# Fitting a helical minibinder to a DUF2170 protein

This site asks a binder to handle two kinds of chemistry at once. On the target, a DUF2170 domain-containing protein from Halomonas, helices present leucine, phenylalanine and methionine close to arginine and acidic side chains. Covering nonpolar surface is generally favorable, but taking water away from a charge is costly unless something replaces it.

Target sequence: MNTQTRLEAVKYSVEQSELTWPSADITLDQDNDSLVFTLKDYGDLPVTLTHCEQEWLVMTEVAPTSAVENINAFNDALLRLGMTLPLVSVGIHTLGDEDYYVVYGQLFADCKLEAISAEVEACAQAALEIADLIG

Starting minibinder, 88 residues: MSEEIKKRISAVMDAFDSGKISEREAKRRFLSALRELARDLKKNGSSFVEIADAFSYLVVQFRLKSRSYGAAFSVLRSALIEVLKEAR

Backbone model:
Amino acid sequence: MNTQTRLEAVKYSVEQSELTWPSADITLDQDNDSLVFTLKDYGDLPVTLTHCEQEWLVMTEVAPTSAVENINAFNDALLRLGMTLPLVSVGIHTLGDEDYYVVYGQLFADCKLEAISAEVEACAQAALEIADLIG
Amino acid sequence: MSEEIKKRISAVMDAFDSGKISEREAKRRFLSALRELARDLKKNGSSFVEIADAFSYLVVQFRLKSRSYGAAFSVLRSALIEVLKEAR
């Protein structure tokens, strides 16, 4: 089963699922082989689900690293605060010409839909908390 | 780390989880305890990184003791972020 077929199956299953999912508009981004959850209760924060080998990668962008002064101290503190985040981790990822703080989580591709739901919401919660810390 | 601050936070979590205090009152008490800890650390020359470390250690202690997944933990993390933002 190719990546697009798997993403379409997930989208269908989420759309048919119970009320346990965060309120979101779900779109298939064929150019990037991802589903985008636009989370209404999180200020329309986009969280992406991407299929990579035998894993789902759930990820959202927080802010460019250029938004932070004293980046070495902030990064050190953020790594330590990462231990307080359920289900997700913090990283830096280059997008175009800029480095961004991202929140991400990884799941086996055969995980339950509830795990994807929990990961998406955990990413969103952590992203908003870190954005607030950045200011 | 002050054992007194850990006791205060544990007591707030217990009071909130048992329904004795509101979410707003729980957050107020968490903020008070965390601001006191931050002030004590700053008085002793602690950097922002060292304050973040102390806060992380505190929260991880509660996660490891199987208390970590209730609404009280979410309120505690919210208060923690607010105090860290003040300490930057």
């Amino acid at each position: 089963m190719n990546t697009q077929t798997r993403l379409e199956a997930v989208k269908y299953s989420v759309e048919q699922s119970e009320l346990t999912w965060p309120s979101a508009d779900i779109t298939l981004d064929q150019d990037n082989d991802s589903l985008v959850f636009t989370l209404k209760d999180y200020g329309d924060l986009p969280v992406t689900l991407t299929h990579c080998e035998q894993e789902w990668l759930v990820m959202t962008e927080v802010a460019p690293t250029s938004a932070v002064e004293n980046i070495n101290a902030f990064n050190d503190a953020l790594l330590r605060l990462g231990m307080t985040l359920p289900l997700v981790s913090v990283g830096i990822h280059t997008l175009g010409d800029e480095d961004y703080y991202v929140v991400y989580g990884q799941l086996f591709a055969d995980c339950k839909l509830e795990a994807i739901s929990a990961e998406v919401e955990a990413c969103a919660q952590a992203a908003l908390e870190i954005a607030d810390l950045i200011g | 780390m002050s054992e007194e601050i850990k006791k205060r936070i544990s007591a707030v979590m217990d009071a909130f989880d048992s329904g004795k205090i509101s979410e707003r009152e729980a957050k107020r008490r968490f903020l008070s305890a965390l601001r006191e800890l931050a002030r004590d650390l700053k008085k002793n020359g602690s950097s922002f990184v060292e304050i973040a470390d102390a806060f992380s250690y505190l929260v991880v202690q509660f996660r490891l003791k199987s208390r970590s997944y209730g609404a009280a933990f979410s309120v505690l993390r919210s208060a923690l972020i607010e105090v860290l933002k003040e300490a930057r």

All structures were modelled, and whether a change helped, hurt or left binding alone was computed rather than measured. Each mutant was built from the best design so far and compared with it, and its changes were carried forward only if it came out ahead.

## 1. R88F

R88F, at the binder's C-terminus, was predicted to diminish binding. Arg88 had rested against the target's Phe74 and hydrogen-bonded to the target backbone at Leu133 and Ile134. Phenylalanine kept the Phe74 contact, but its side chain has no hydrogen-bond donor, and the missing bonds probably account for the loss.

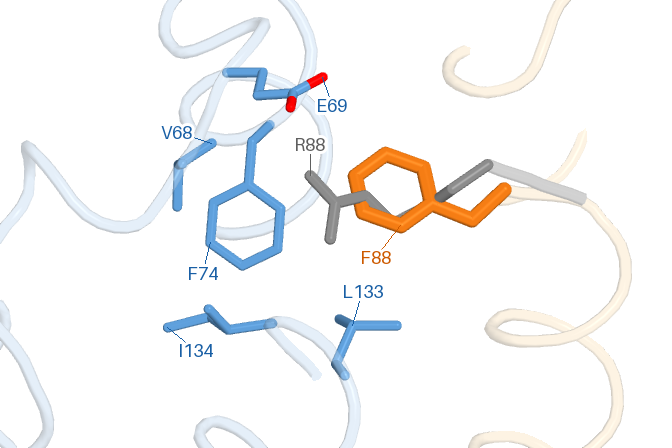
R88F with the old side chain in gray, the new one in orange, and target residues including Phe74, Leu133 and Ile134 in blue. The close-ups each come from a single predicted structure, whose polar contacts are dashed; the text follows the consensus of the predictions, so the two can differ.

## 2. V49I

With V49I, in binder helix 3, predicted binding was weaker. Valine had fitted against the target's Ala73, Asp76 and Arg80, whereas the mutant could not be placed reliably. The extra carbon may have crowded a close approach between helices.

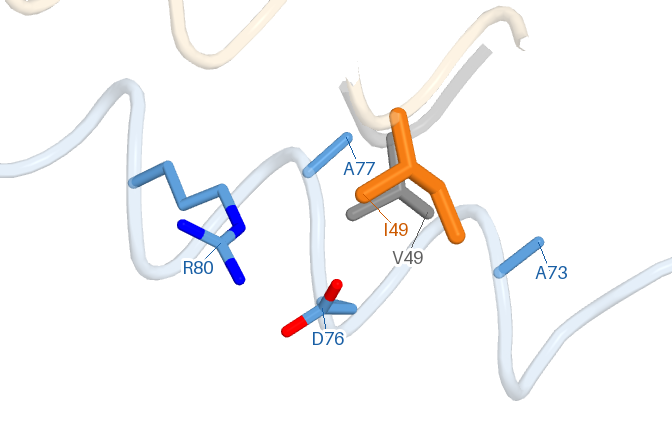
V49I beside target Ala73, Asp76, Ala77 and Arg80.

## 3. A52F

A52F, one turn along helix 3, was predicted to boost binding and became the best design so far. Alanine had reached only the target's Ala77. The ring also reached Phe74, Leu78, Leu81 and Leu133, apparently covering a hydrophobic patch on the target that a methyl group had left largely unused.

The binder shifted as well. Its Phe48 moved from target Ala77 to Leu133, its Val49 traded target Asp76 and Arg80 for Phe74, and its Ser56 gained a hydrogen bond to the backbone of target Ala77.

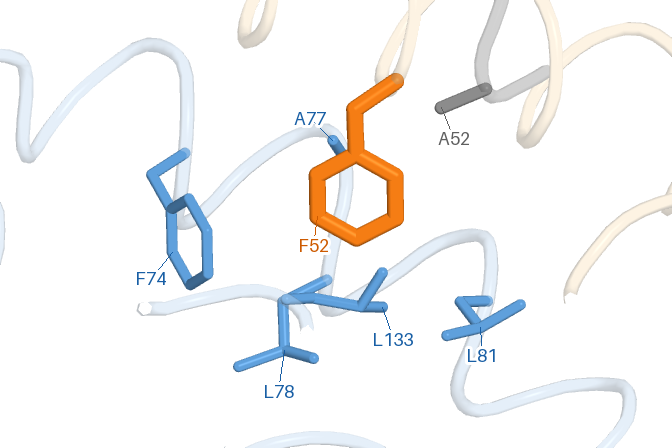
A52F among target Phe74, Ala77, Leu78, Leu81 and Leu133.

## 4. V59T

The helix 3 change V59T came out behind in the prediction. Valine and threonine are similar in shape, and both touched the target's Thr84, so the contacts leave the result unexplained. Partly burying a hydroxyl in place of a methyl group is one possible cost.

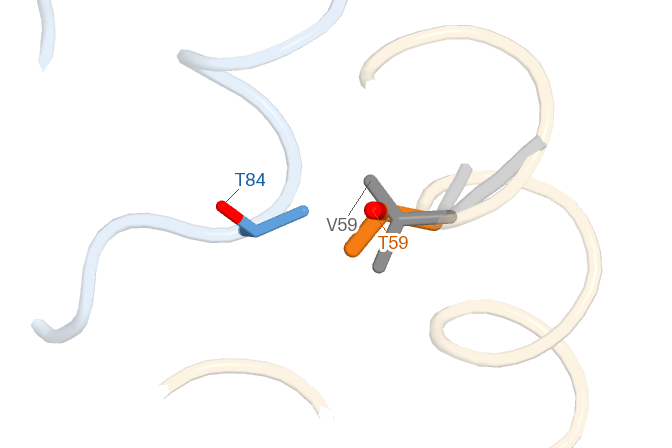
V59T next to target Thr84.

## 5. R77M

R77M, in binder helix 4, was predicted to impair binding. Arg77 had formed a salt bridge with the target's Glu129 and hydrogen bonds to the side chain and backbone of target Thr84. Methionine still lay against Thr84 but made none of those polar interactions, which suggests that a long flexible chain was not enough without the charged tip.

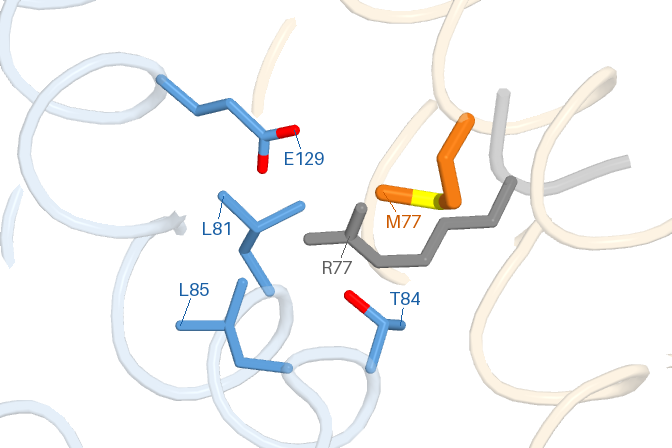
R77M with target Leu81, Thr84, Leu85 and Glu129.

## 6. I81P and L84Q

Combining I81P and L84Q in helix 4 made predicted binding far weaker. The binder's Ile81 had touched target Leu81 and Glu129, and its Leu84 had touched target Leu133. No dependable bound arrangement emerged for the mutant. Proline can disrupt a helix and glutamine makes a nonpolar contact polar, so either or both could have been responsible.

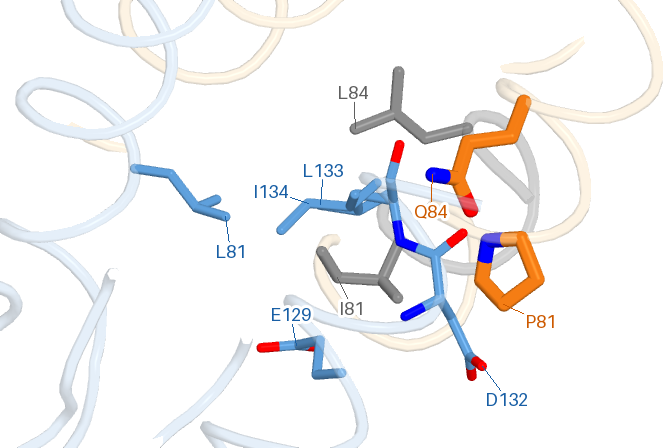
I81P and L84Q laid onto the earlier design's pose, near target Leu81, Glu129 and Leu133.

## 7. F52K

F52K came out far behind in the prediction. The binder's Phe52 had occupied the patch formed by target Phe74, Ala77, Leu78, Leu81 and Leu133, and with lysine the binder's placement became uncertain. The likely problem was burying a charge among residues that could not compensate for it.

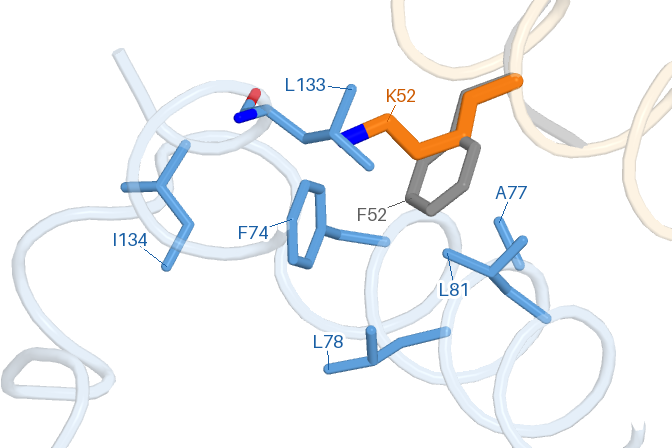
F52K laid onto the earlier design's pose, among target Phe74, Leu78, Leu81 and Leu133.

## 8. L84Y

Predicted binding was weaker after L84Y in helix 4. Tyrosine kept leucine's contact with target Leu133 and added target Ala77, but the binder moved. Although new contacts formed elsewhere, its Phe48 left target Leu133 and its Val49 left target Ala73 and Phe74. Making room for the ring may have cost more than it returned.

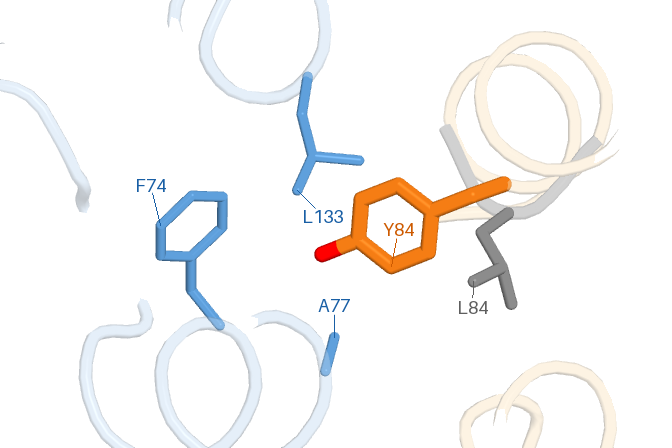
L84Y with the old binder laid onto the new pose, beside target Phe74, Ala77 and Leu133.

## 9. V59Q

V59Q was predicted to diminish binding sharply. Glutamine kept valine's contact with target Thr84 and even added a hydrogen bond to it, while the binder's Ile81 lost touch with target Leu81. As with threonine, a polar group seemed unwelcome here. A new hydrogen bond does not necessarily repay the ones an amide gives up with water.

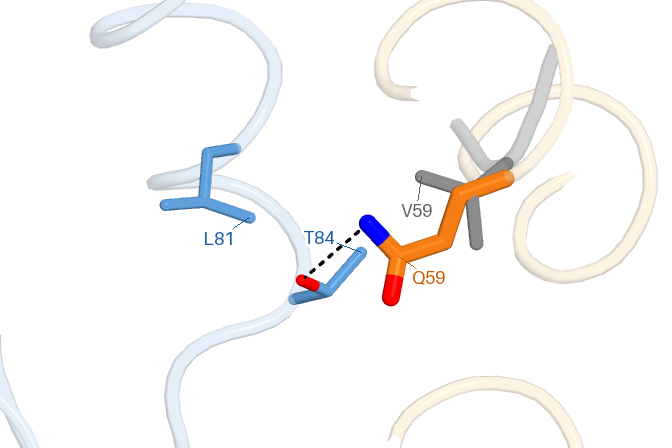
V59Q near target Leu81 and Thr84.

## 10. I81N

The single change I81N left predicted binding much weaker. Isoleucine had lain against the target's Leu81 and Glu129, and the mutant gave no trustworthy complex. Asparagine is polar and a poorer helix former, so both the packing and helix 4 itself may have suffered.

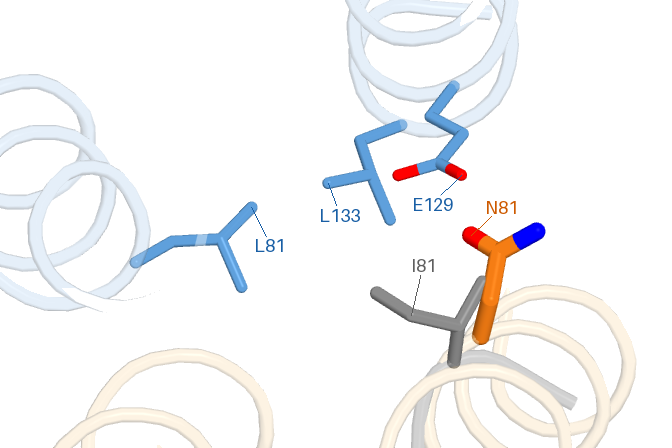
I81N with target Leu81, Glu129 and Leu133.

## 11. S56F and Y57W

S56F and Y57W, neighbors in helix 3, together came out behind in the prediction. Phenylalanine touched target Arg80, Leu81 and Thr84 but gave up serine's hydrogen bond to the backbone of target Ala77. Tryptophan lay against target Arg80, as tyrosine had. The binder's Phe52, Val59 and Ile81 each lost some contact, hinting that the added bulk disturbed the fit, though neither change was tested alone.

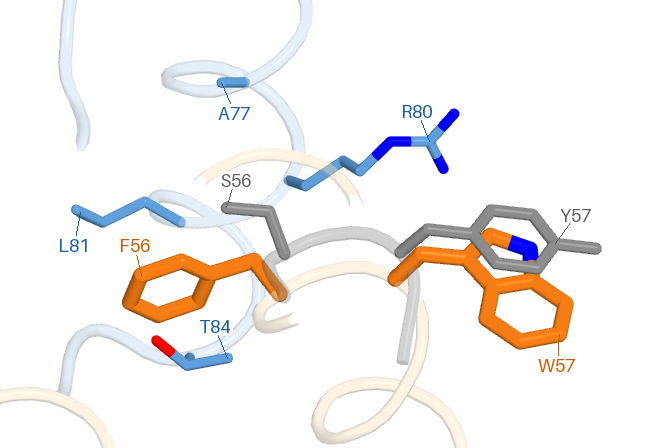
S56F and Y57W beside target Ala77, Arg80, Leu81 and Thr84.

## 12. L80P

L80P was predicted to impair binding severely. The binder's Leu80 had only grazed target Leu81, yet the mutant could not be positioned with confidence. Damage to helix 4 is the likelier cause than lost contact, since proline lacks the backbone NH needed for helical hydrogen bonding.

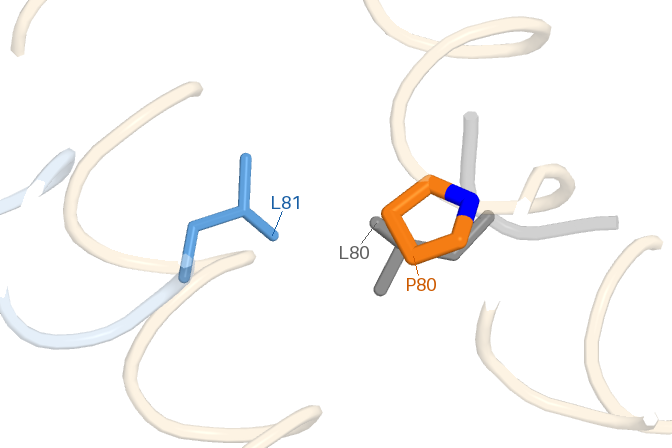
L80P near target Leu81.

## 13. S56W and V59Y

With S56W and V59Y together, predicted binding was far weaker. The binder's Ser56 had sat against target Ala77 and Arg80, and its Val59 against target Thr84. The mutant had no reliable binding mode, plausibly because large rings on successive turns held helix 3 away from the target.

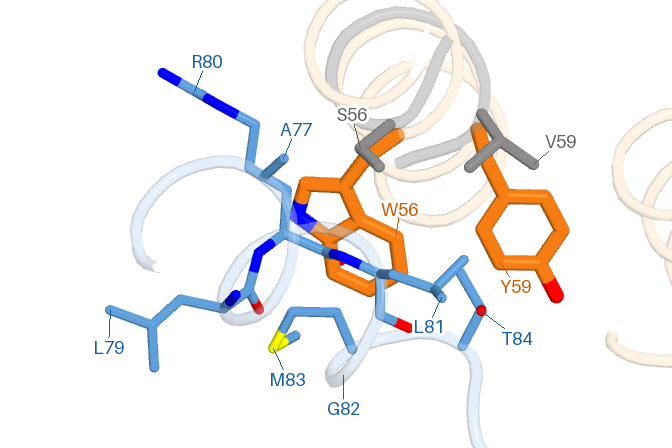
S56W and V59Y laid onto the earlier design's pose, near target Ala77, Arg80, Met83 and Thr84.

## 14. F52M and K85R

F52M in helix 3 and K85R in helix 4 were together predicted to improve binding, and both were carried forward. The binder's Met52 reached the same hydrophobic residues as the ring had, perhaps adapting to them more easily. Its Arg85 kept lysine's salt bridge to target Asp132, though not the packing against it.

Elsewhere, the binder's Asp53 gained contact with target Ala77, its Ser56 moved from target Ala77 to Leu81, and its Arg63 hydrogen-bonded to the backbone of target Leu85. Binder Ser56 and Arg77 lost their bonds to the target backbone. The gain cannot be assigned to either change alone.

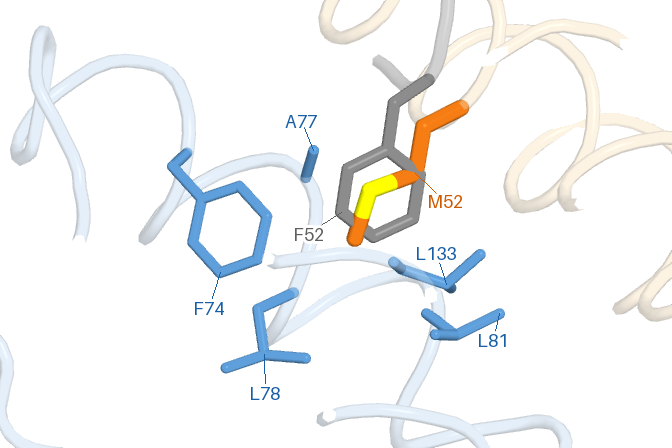
F52M among target Phe74, Ala77, Leu78, Leu81 and Leu133.

## 15. F73K

F73K, in helix 4, was predicted to diminish binding. The ring had leaned on the target's Thr84, whereas lysine found no lasting partner. The binder's Met52 also lost target Leu133, and its Asp53 came near the like-charged target Asp76. The ring may have helped to seat the wider interface.

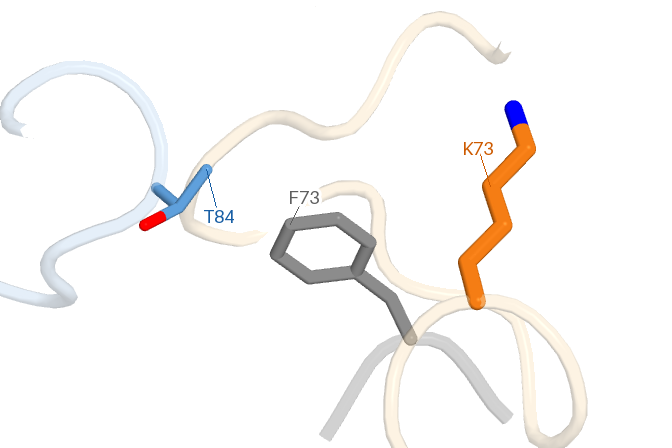
F73K next to target Thr84.

## 16. R77F

The R77F mutant fell far behind in the prediction. Arginine had touched target Thr84 and Pro86 while pairing with target Glu129, and with phenylalanine the complex was too uncertain to interpret. Like methionine, the ring removed the charge, and its rigid shape may have been harder to accommodate.

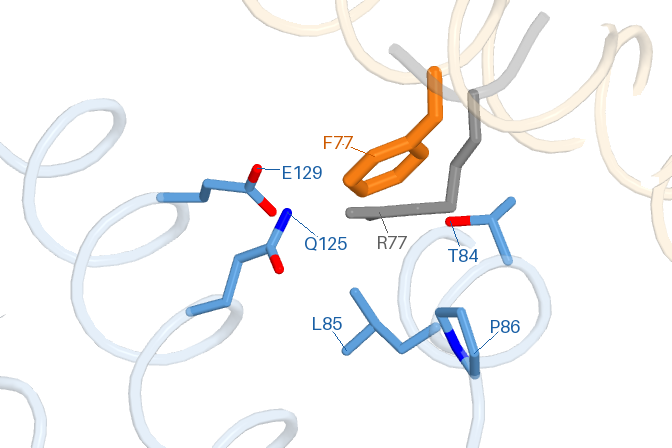
R77F with target Thr84, Pro86, Gln125 and Glu129.

## 17. S56H

S56H made predicted binding much weaker. Serine had fitted against target Arg80 and Leu81. Histidine touched target Arg80 and Met83 and hydrogen-bonded to the Arg80 backbone, but the binder's Met52 lost target Leu78, Leu81 and Leu133. In line with the other rings tried here, bulk at position 56 appeared to pry the binder off the hydrophobic patch.

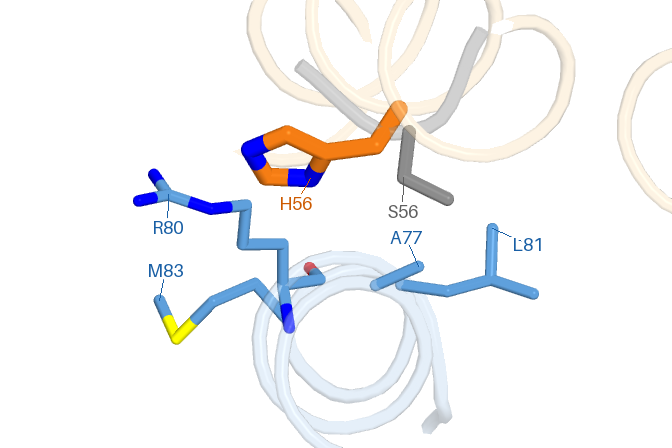
S56H beside target Ala77, Arg80, Leu81 and Met83.

## 18. R88Y

R88Y was predicted to impair binding greatly. In the best design so far, the terminal arginine hydrogen-bonded to the backbone of target Asp132 and touched target Leu133 and Gly135. Tyrosine made no persistent contact, and the binder's Phe48 and Met52 both lost target Leu133. Again, a ring seemed a poor substitute for arginine's reach toward the target backbone.

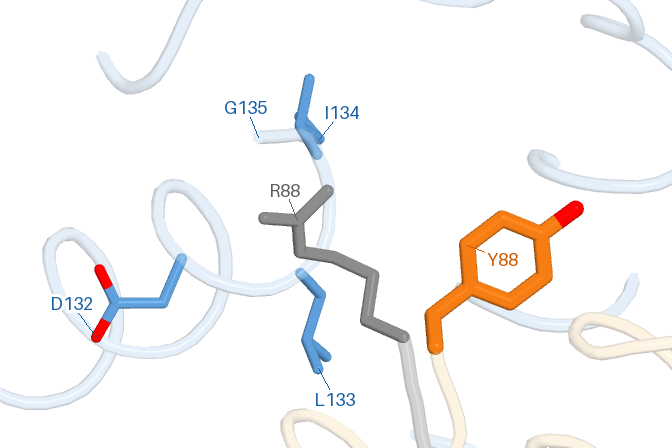
R88Y near target Asp132, Leu133, Ile134 and Gly135.

## 19. F55L

F55L, in helix 3, came out ahead in the prediction and was kept. Neither side chain made consistent contact with the target, so the interface offers no direct explanation. Leucine may have altered how the binder's own helices packed.

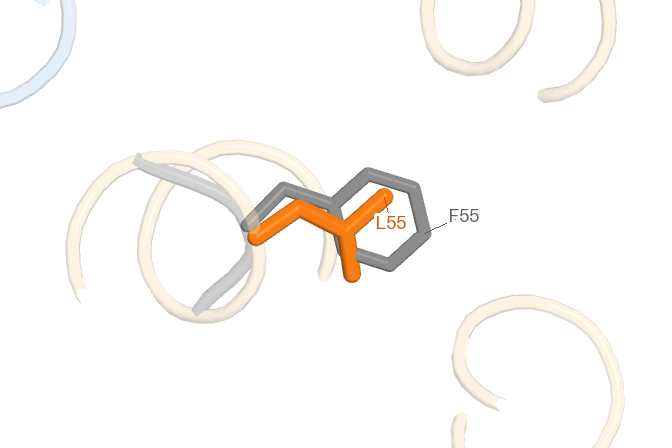
F55L, with no target residue close enough to be drawn.

## What this target wants from a binder

The best design overall was mutant 19, which carried A52M, F55L and K85R relative to the start. Its predicted binding was far stronger than the starting design's, and its interface was modelled with confidence.

Final sequence: MSEEIKKRISAVMDAFDSGKISEREAKRRFLSALRELARDLKKNGSSFVEIMDALSYLVVQFRLKSRSYGAAFSVLRSALIEVLREAR

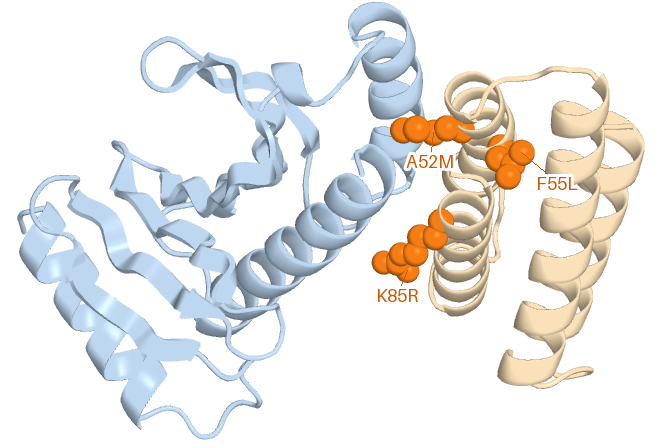
The whole final complex, with the target in pale blue, the binder in pale orange and the side chains that differ from the start as orange spheres.

The predictions favored a sizeable nonpolar side chain at binder position 52, covering target Phe74, Ala77, Leu78, Leu81 and Leu133. Phenylalanine beat alanine, and methionine did better still when accompanied by K85R. Around that anchor, helix 3 did best with compact residues: valine at 49, serine at 56 and valine rather than a polar residue at 59. Leucine was preferred to phenylalanine at 55, outside the direct contacts.

On binder helix 4, the predictions favored nonpolar packing from Phe73, Ile81 and Leu84, with positive charges at 77 and 85 facing target Glu129 and Asp132. Arginine also beat both rings tried at 88, although in the final model it only rested on target Leu133. The binder's Asp53 paired with target Arg80 and its Arg63 bonded to the target backbone, but neither was varied.

The predictions disfavored charged or polar groups at the nonpolar contacts, rings at position 56, proline in helix 4 and the loss of binder Arg77 or Arg88. Several mutants gained a local contact or hydrogen bond and still came out behind, so a change is best judged by its modelled effect on the whole interface.